How can a small protein grip a surface where hydrophobic side chains lie among exposed backbone groups and positively charged residues? It has to cover the greasy parts while compensating any polar group that it cuts off from water. That is the problem posed by this site on a bacterial PTS EIIA type-2 domain-containing protein, faced here by a helical minibinder of 80 residues.

Target sequence: MRLSNIIKEKAILLEMQSKKKDEALSEMVNYLKKQKLVNHEKEIIEKLLQRESLGSTALGDGIAIPHCKTKGIKNPVLLVGIARNGVEFEAPDGQPVKVFFLLITSPEDPSLNLQILALIAQLVKKSPGLKSRLLGAGDAQEVLEIIREQEEKA

Starting binder: SEGERLLEELGDFILDLARSPNGNRIMFKQIVLILFDDFKDSFPGVSLEESVRFFERLKRESREAREYLDNLIRYIRSLM

Structure prediction before any mutation:
């Protein structure tokens, strides 16, 4: 299983405008709705906020992996969001988040959610320049190439 | 079983993460907690007791991961 095969080109949001957690989650989910990758955007936003209320999904170093499970998702939806101005996301290191990996999955396969989250974490941990490369990407195809190249080194 | 295989994969990932030179202690803690937050519903056929025994064994294999595995084991026990 490879993240570069899960992430669709149209699920890449190159320039987020939001500055705070709630806005950022809404912006990302509304973008997915516009791309016709999800339905029921209000429910998804509520579930993402519910998960965040248990503890921030920010990893530190400007990266976060917001995620939720919702009915009606047949295949995993993984968005990469770039917020060059940074988002206040209650990160444990106090830093704003600039790169998001937003994951939406089905509650009927909880093991799949864990596997994808582990792949994201592995990518981040083994790729020390990942954030900087993604911030410098000029289009969605470049984002996918960066992720594919880093996965191939693993 | 698939649950046992996934638990072993998580264990290997935690050990590798603890040894990584790109190791931010905050990032390591957050990754472990986020992965485990989904854990209690994600390892089919593996009980919390089996998970504790697994992480206790893993703790003996890695000094680097010991502190974090101790914290994880205490958390799992708090769910029991």

None of these binders has been made or assayed, so every structure and outcome is a computed prediction. Each mutant is built from the best design so far and compared with it.

Ile31, in the binder's second helix, rests against target Leu59 and Ala121. What follows from changing Ile31 to Tyr?

Result: The mutant is far superior by the score, and the change is kept. Tyr31 retains both contacts, reaches target Ile65, Leu117 and Ile120, and hydrogen bonds to the backbone of Leu117 and Ala121. In this setting, the ring probably fills spare hydrophobic space while its hydroxyl finds polar partners.

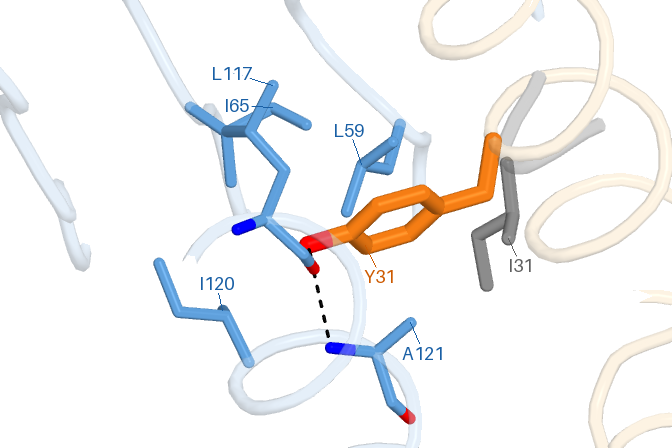
Ile31 to Tyr, with the old side chain gray, the new one orange, and target Leu59, Ile65, Leu117, Ile120 and Ala121 blue. Throughout, dashed lines are the polar contacts of just the one model drawn; the text goes by what most predictions agree on, which may be fewer bonds.

Along the same helix, Ile34 touches target Thr57 and Ile65, while Asp38 forms a salt bridge with target Lys69 and touches Leu117. What about Ile34 to Asp with Asp38 to Ser?

Result: This pair is far inferior by the score and yields no reliable binding pose. Burying a charge and losing a salt bridge are both plausible causes, but their effects cannot be separated.

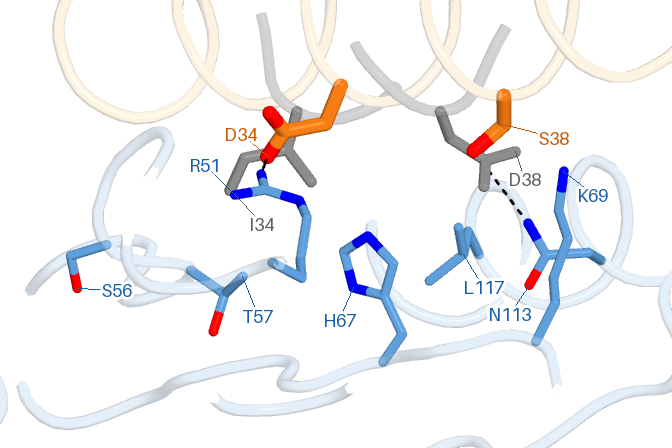
Ile34 to Asp and Asp38 to Ser, near target Thr57, His67, Lys69 and Leu117.

Binder Leu35, also in helix 2, lies against target Leu114 and Leu117. How does Leu35 to Ile fare?

Result: It is inferior by the score. Ile35 touches Leu117 but no longer Leu114. The two side chains are equal in size, so branching closer to the backbone probably fits this spot less well.

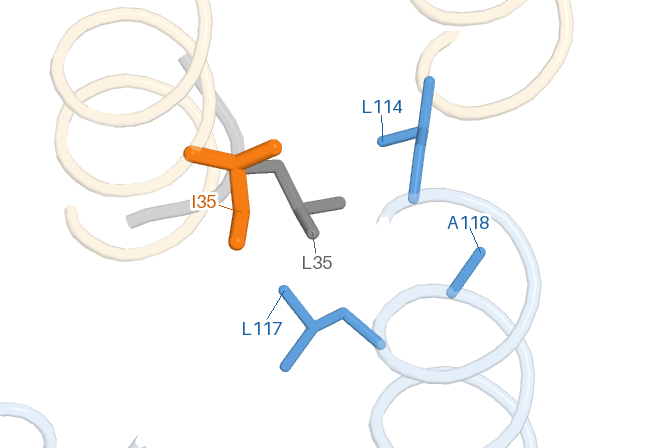
Leu35 to Ile, beside target Leu114, Leu117 and Ala118.

Phe13, in binder helix 1, covers target Ala118 and Ala121, and Tyr31 occupies the target pocket around Leu59 and Ile120. What happens with Phe13 to Asp plus Tyr31 to Phe?

Result: By the score the mutant is far inferior, and it cannot be placed on the target with confidence. Phe31 lacks the hydrogen-bonding hydroxyl, and Asp13 would bring a charge to a nonpolar patch. Either could contribute.

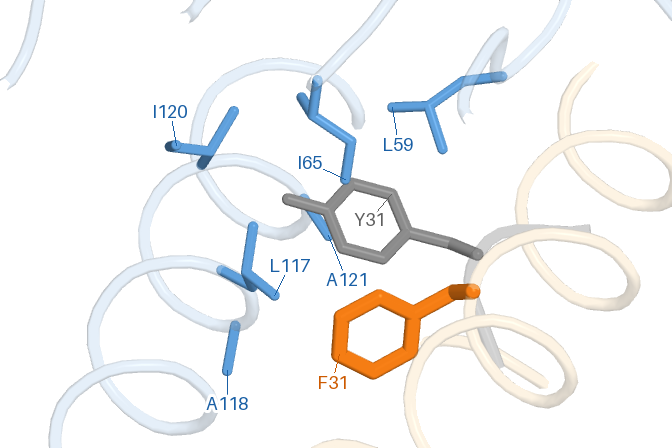
Tyr31 to Phe, among target Leu59, Ile65, Leu117 and Ala121.

Binder Ser20, in a loop, touches target Lys125, and Ser42, in helix 2, hydrogen bonds to target Lys69. What do Ser20 to Tyr and Ser42 to Asn do together?

Result: The combination is inferior by the score. Tyr20 meets target Lys125 and Lys126, with a backbone hydrogen bond to Lys125, while Asn42 touches target Pro110 instead of Lys69. The lost Lys69 bond may matter, though neither change is tried alone.

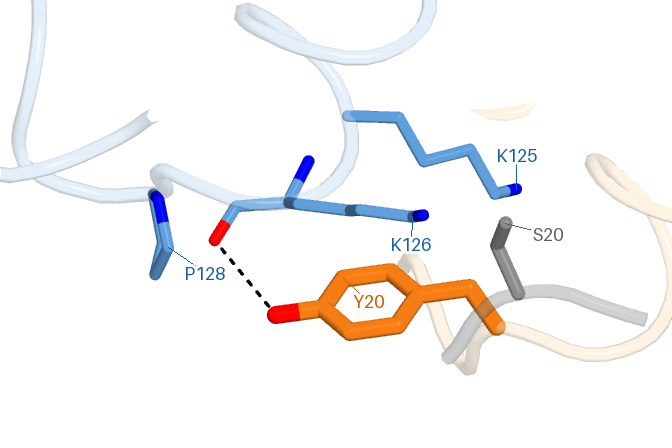
Ser20 to Tyr, near target Lys125, Lys126 and Pro128.

Tyr68, in binder helix 4, has no consistent contact with the target. What is the effect of Tyr68 to Asp?

Result: The score is essentially unchanged, and the change is not kept. Asp68 also lacks a steady partner, which suggests that the position lies outside the interface.

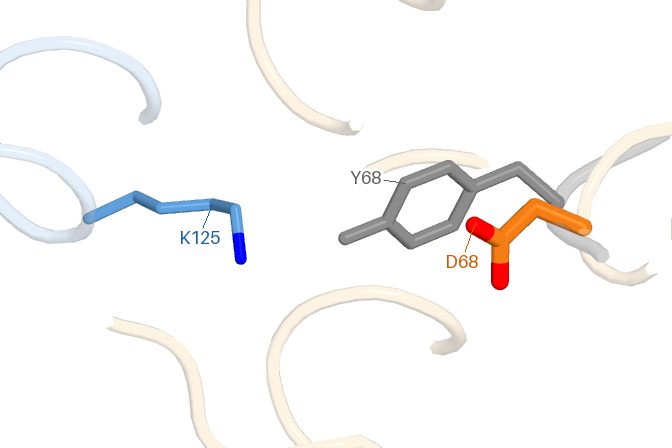
Tyr68 to Asp, shown with target Lys125.

Asp16, in binder helix 1, hydrogen bonds to target Gln122. How does Asp16 to Ser compare?

Result: The designs are about level by the score, so Asp16 stays. Ser16 loses the bond and only grazes target Lys125. The bond may be worth little because water can replace it.

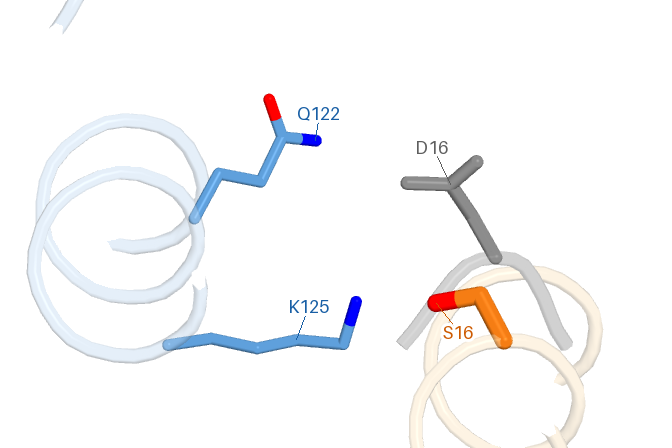
Asp16 to Ser, near target Gln122 and Lys125.

In binder helix 2, Ile34 sits on target Thr57 and Ile65, and Asp37 just brushes target Arg51. What comes of Ile34 to Tyr with Asp37 to Thr?

Result: The mutant is far inferior by the score, with no dependable pose. Tyrosine may be too bulky here, although removing a negative charge near Arg51 could also cost something.

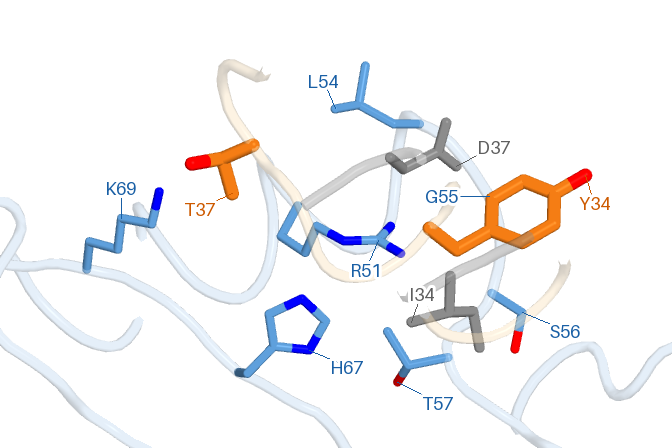
Ile34 to Tyr and Asp37 to Thr, near target Arg51, Thr57 and His67.

Binder Tyr31 contacts target Leu59, Ile65, Leu117, Ile120 and Ala121 and bonds to the backbone there. Where does Tyr31 to Val rank?

Result: It is inferior by the score. Val31 reaches only Leu59 and Ala121 and makes no such bonds, probably leaving the pocket underfilled in this design.

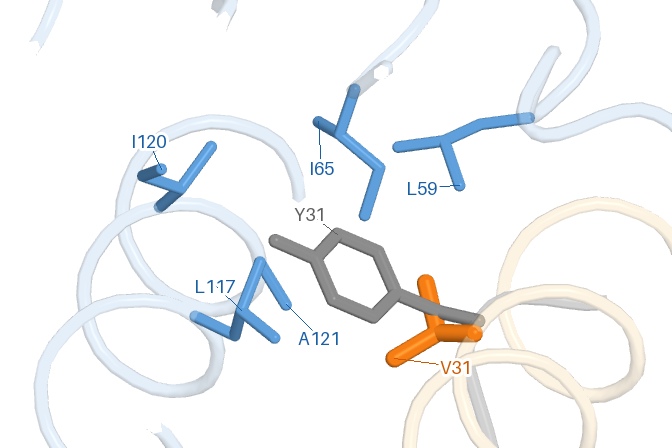
Tyr31 to Val, among target Leu59, Ile65, Ile120 and Ala121.

Gln30, in binder helix 2, hydrogen bonds to the backbone of target Ser56 and Ala58 and touches Leu59 and Pro92. What does Gln30 to Ile do?

Result: This single change is far inferior by the score, and no convincing complex emerges. An isoleucine side chain cannot form hydrogen bonds, so the likely cause is the loss of a polar anchor on the target loop.

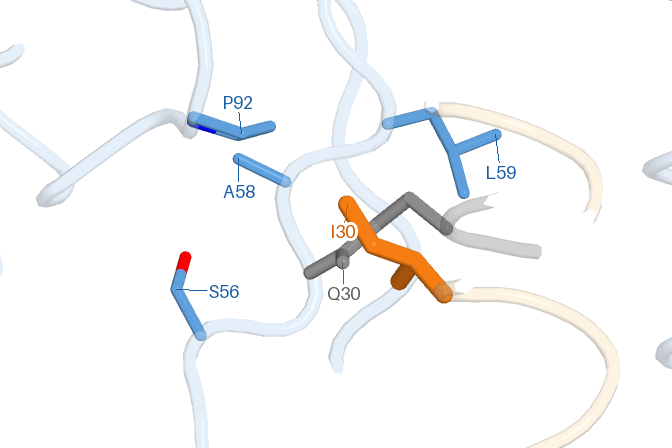
Gln30 to Ile, beside target Ser56, Ala58, Leu59 and Pro92.

Binder Leu35 contacts target Leu114 and Leu117. What is the outcome of Leu35 to Phe?

Result: The mutant is far inferior by the score, even though Phe35 keeps both contacts and adds target Ala118 and Ala121. Nearby, binder Asp38 leaves target Lys69 and Leu117 for Arg51 and His67. The ring may be nudging the helix out of place, so more contact need not mean a better fit.

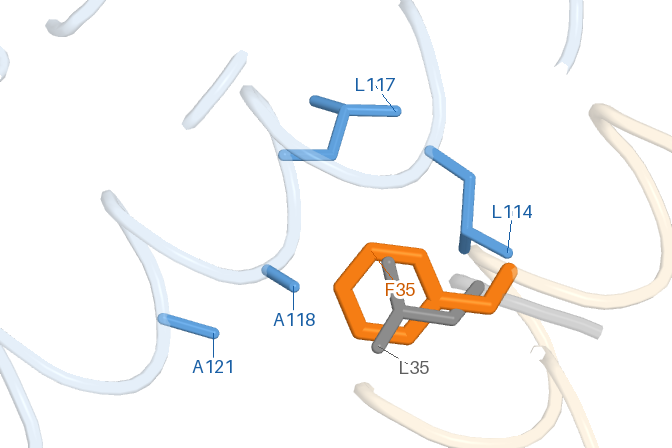
Leu35 to Phe, against target Leu114, Leu117, Ala118 and Ala121.

Leu6, in binder helix 1, touches target Ser111. How does Leu6 to Met turn out?

Result: It is superior by the score and joins Tyr31 in the best design so far. Met6 touches both Ser111 and target Leu114, and binder Phe39 now meets Leu114 too. The flexible, unbranched chain probably helps enclose that leucine.

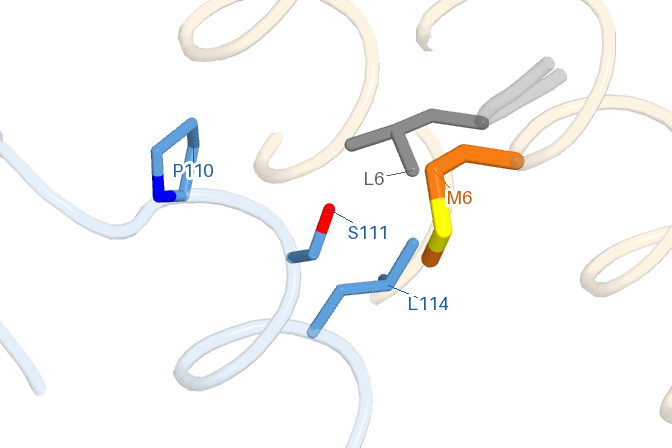
Leu6 to Met, near target Pro110, Ser111 and Leu114.

Binder Asp38 now pairs with target Lys69, hydrogen bonds to Asn113 and touches Leu114 and Leu117. What about Asp38 to Glu?

Result: The score hardly moves, and Asp38 remains. Glu38 loses the Asn113 bond but preserves the salt bridge and leucine contacts, suggesting that either length of acid serves.

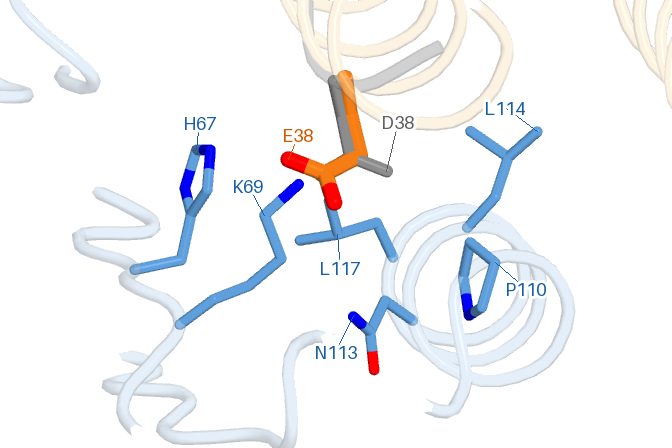
Asp38 to Glu, near target Lys69, Asn113, Leu114 and Leu117.

Asp41, late in binder helix 2, also forms a salt bridge with target Lys69. What follows from Asp41 to Glu?

Result: The mutant is comparable by the score and is set aside. Glu41 makes the same bridge, presumably because the flexible lysine accommodates the extra length.

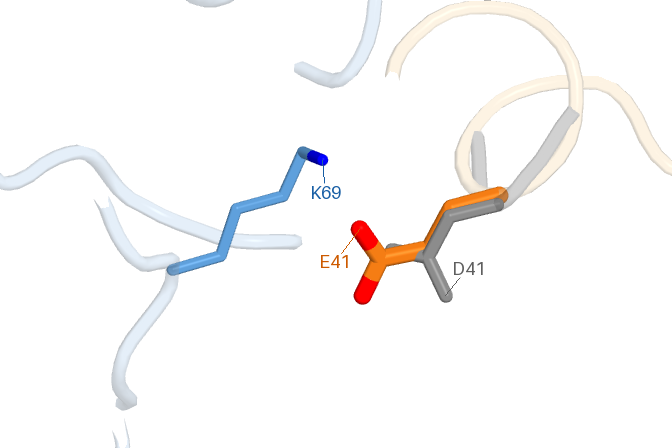
Asp41 to Glu, beside target Lys69.

Binder Phe13 lies on target Ala118, Ala121 and Gln122. Binder Tyr31 touches target Leu59, Ile65, Ile120 and Ala121 and retains its bonds to the backbone. How do Phe13 to Val and Tyr31 to Ile fare together?

Result: The pair is superior by the score, and both changes are carried forward. Val13 touches Ala118 and Gln122, while Ile31, the starting residue, touches only Leu59 and Ala121. Elsewhere, binder Met6 and Glu9 reach target Gln115, and the backbone of binder Asn22 bonds to target Lys125. Since both old rings contact Ala121, smaller residues may let the helices settle differently. Neither change earns the credit alone, but the preference at position 31 seems to depend on its surroundings.

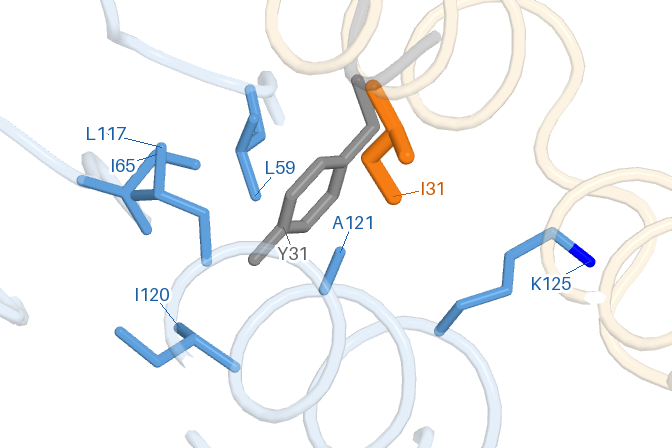
Tyr31 to Ile, among target Leu59, Ile65, Ile120 and Ala121.

Binder Asn22, in a loop, rests on target Lys125 and hydrogen bonds to it through both backbone and side chain. What is the effect of Asn22 to Leu?

Result: By the score it is roughly a tie, and Asn22 stays. Leu22 keeps the bond from its own backbone and touches target Lys126 and Pro128, which may offset the lost side-chain bond.

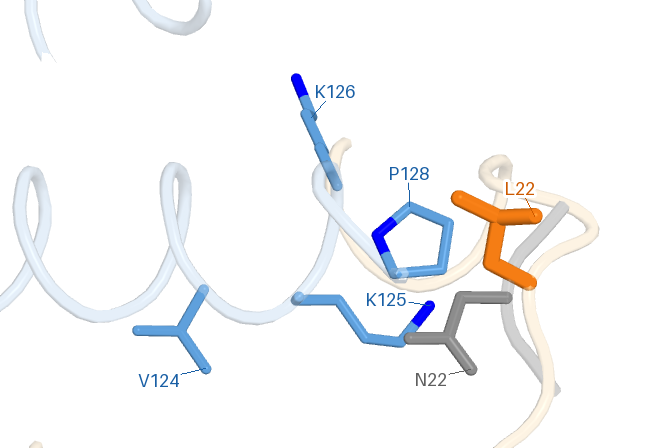
Asn22 to Leu, near target Lys125, Lys126 and Pro128.

Binder Asp16 now forms a salt bridge with target Lys126, and Gln30 bonds to the target backbone at Ser56 and Ala58. What happens with Asp16 to Leu plus Gln30 to Ile?

Result: The mutant is far inferior by the score, and its placement is uncertain. Gln30 to Ile has this effect alone in an earlier design, so it probably suffices here. The part played by Leu16 is unknown.

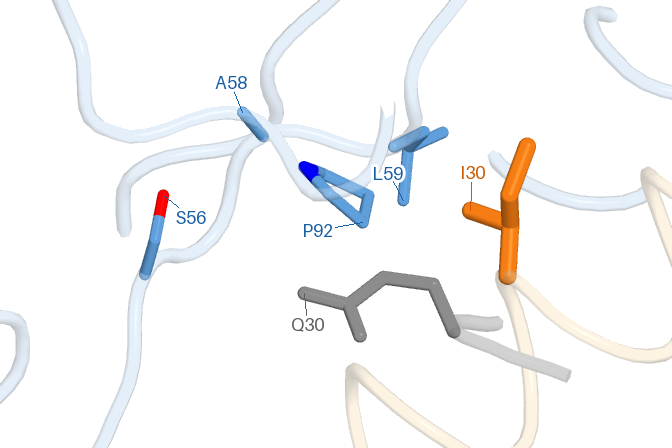
Gln30 to Ile, overlaid on the earlier design's pose, with target Ser56, Ala58, Leu59 and Pro92.

Phe43, in the loop after binder helix 2, leans on target Pro110 and Ser111. How does Phe43 to Glu compare?

Result: The score is about the same, and Phe43 is retained. Glu43 has no lasting target contact, while binder Met6 gains one with Pro110. The ring's contribution at this edge appears small or replaceable.

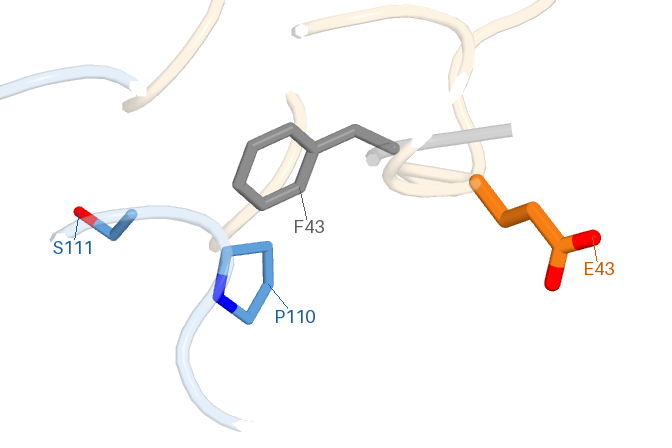
Phe43 to Glu, beside target Pro110 and Ser111.

Binder Gln30 bonds to the backbone of target Ser56 and Ala58, and binder Ile34 touches target Thr57 and Ile65. What comes of Gln30 to Tyr with Ile34 to Thr?

Result: This mutant is far inferior by the score and has no trustworthy pose. Tyrosine probably cannot reproduce the amide's bonds, and threonine offers less hydrophobic surface, but their shares in the loss are unresolved.

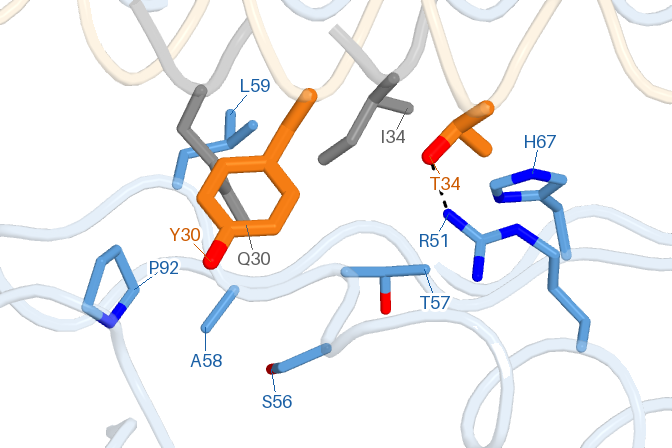
Gln30 to Tyr and Ile34 to Thr, near target Ser56, Thr57, Ala58 and Leu59.

The best design overall differs from the start by Leu6 to Met and Phe13 to Val, with position 31 back at isoleucine. It is far superior to the start by the score, and its interface is predicted with confidence.

Final binder: SEGERMLEELGDVILDLARSPNGNRIMFKQIVLILFDDFKDSFPGVSLEESVRFFERLKRESREAREYLDNLIRYIRSLM

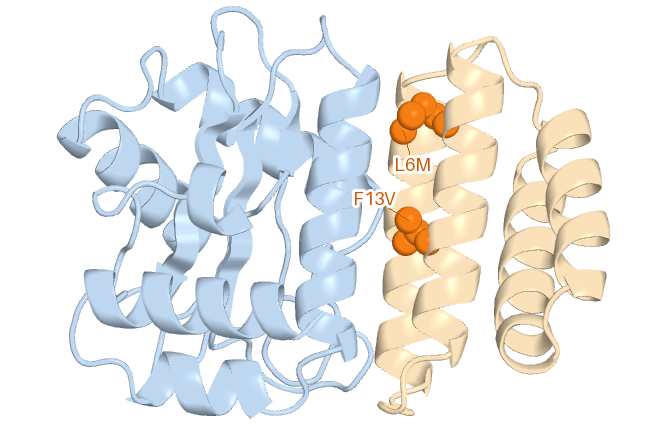
The final complex, with the target pale blue, the binder pale orange, and side chains that differ from the start as orange spheres.

The predictions favor a binder whose second helix combines a polar anchor with closely fitted hydrophobic residues. Gln30 bonds to the target backbone at Ser56 and Ala58, Ile34 covers target Thr57 and Ile65, and Leu35 meets target Leu114 and Leu117. The case for Ile34 is less direct, since it is only changed alongside other residues. In helix 1, methionine is favored over leucine at position 6, near target Leu114. Binder positions 13 and 31 are best chosen together: Tyr31 is preferred to isoleucine or valine alongside Phe13, yet Val13 with Ile31 ranks higher still.

Around this core, either aspartate or glutamate at binder positions 38 and 41 can pair with target Lys69, and positions 16, 22, 43 and 68 tolerate the single changes tried. The predictions argue against removing the amide at position 30 and against a ring or an early branch at 35. More tentatively, they disfavor a negative charge at 13 and charged, polar or bulky side chains at 34.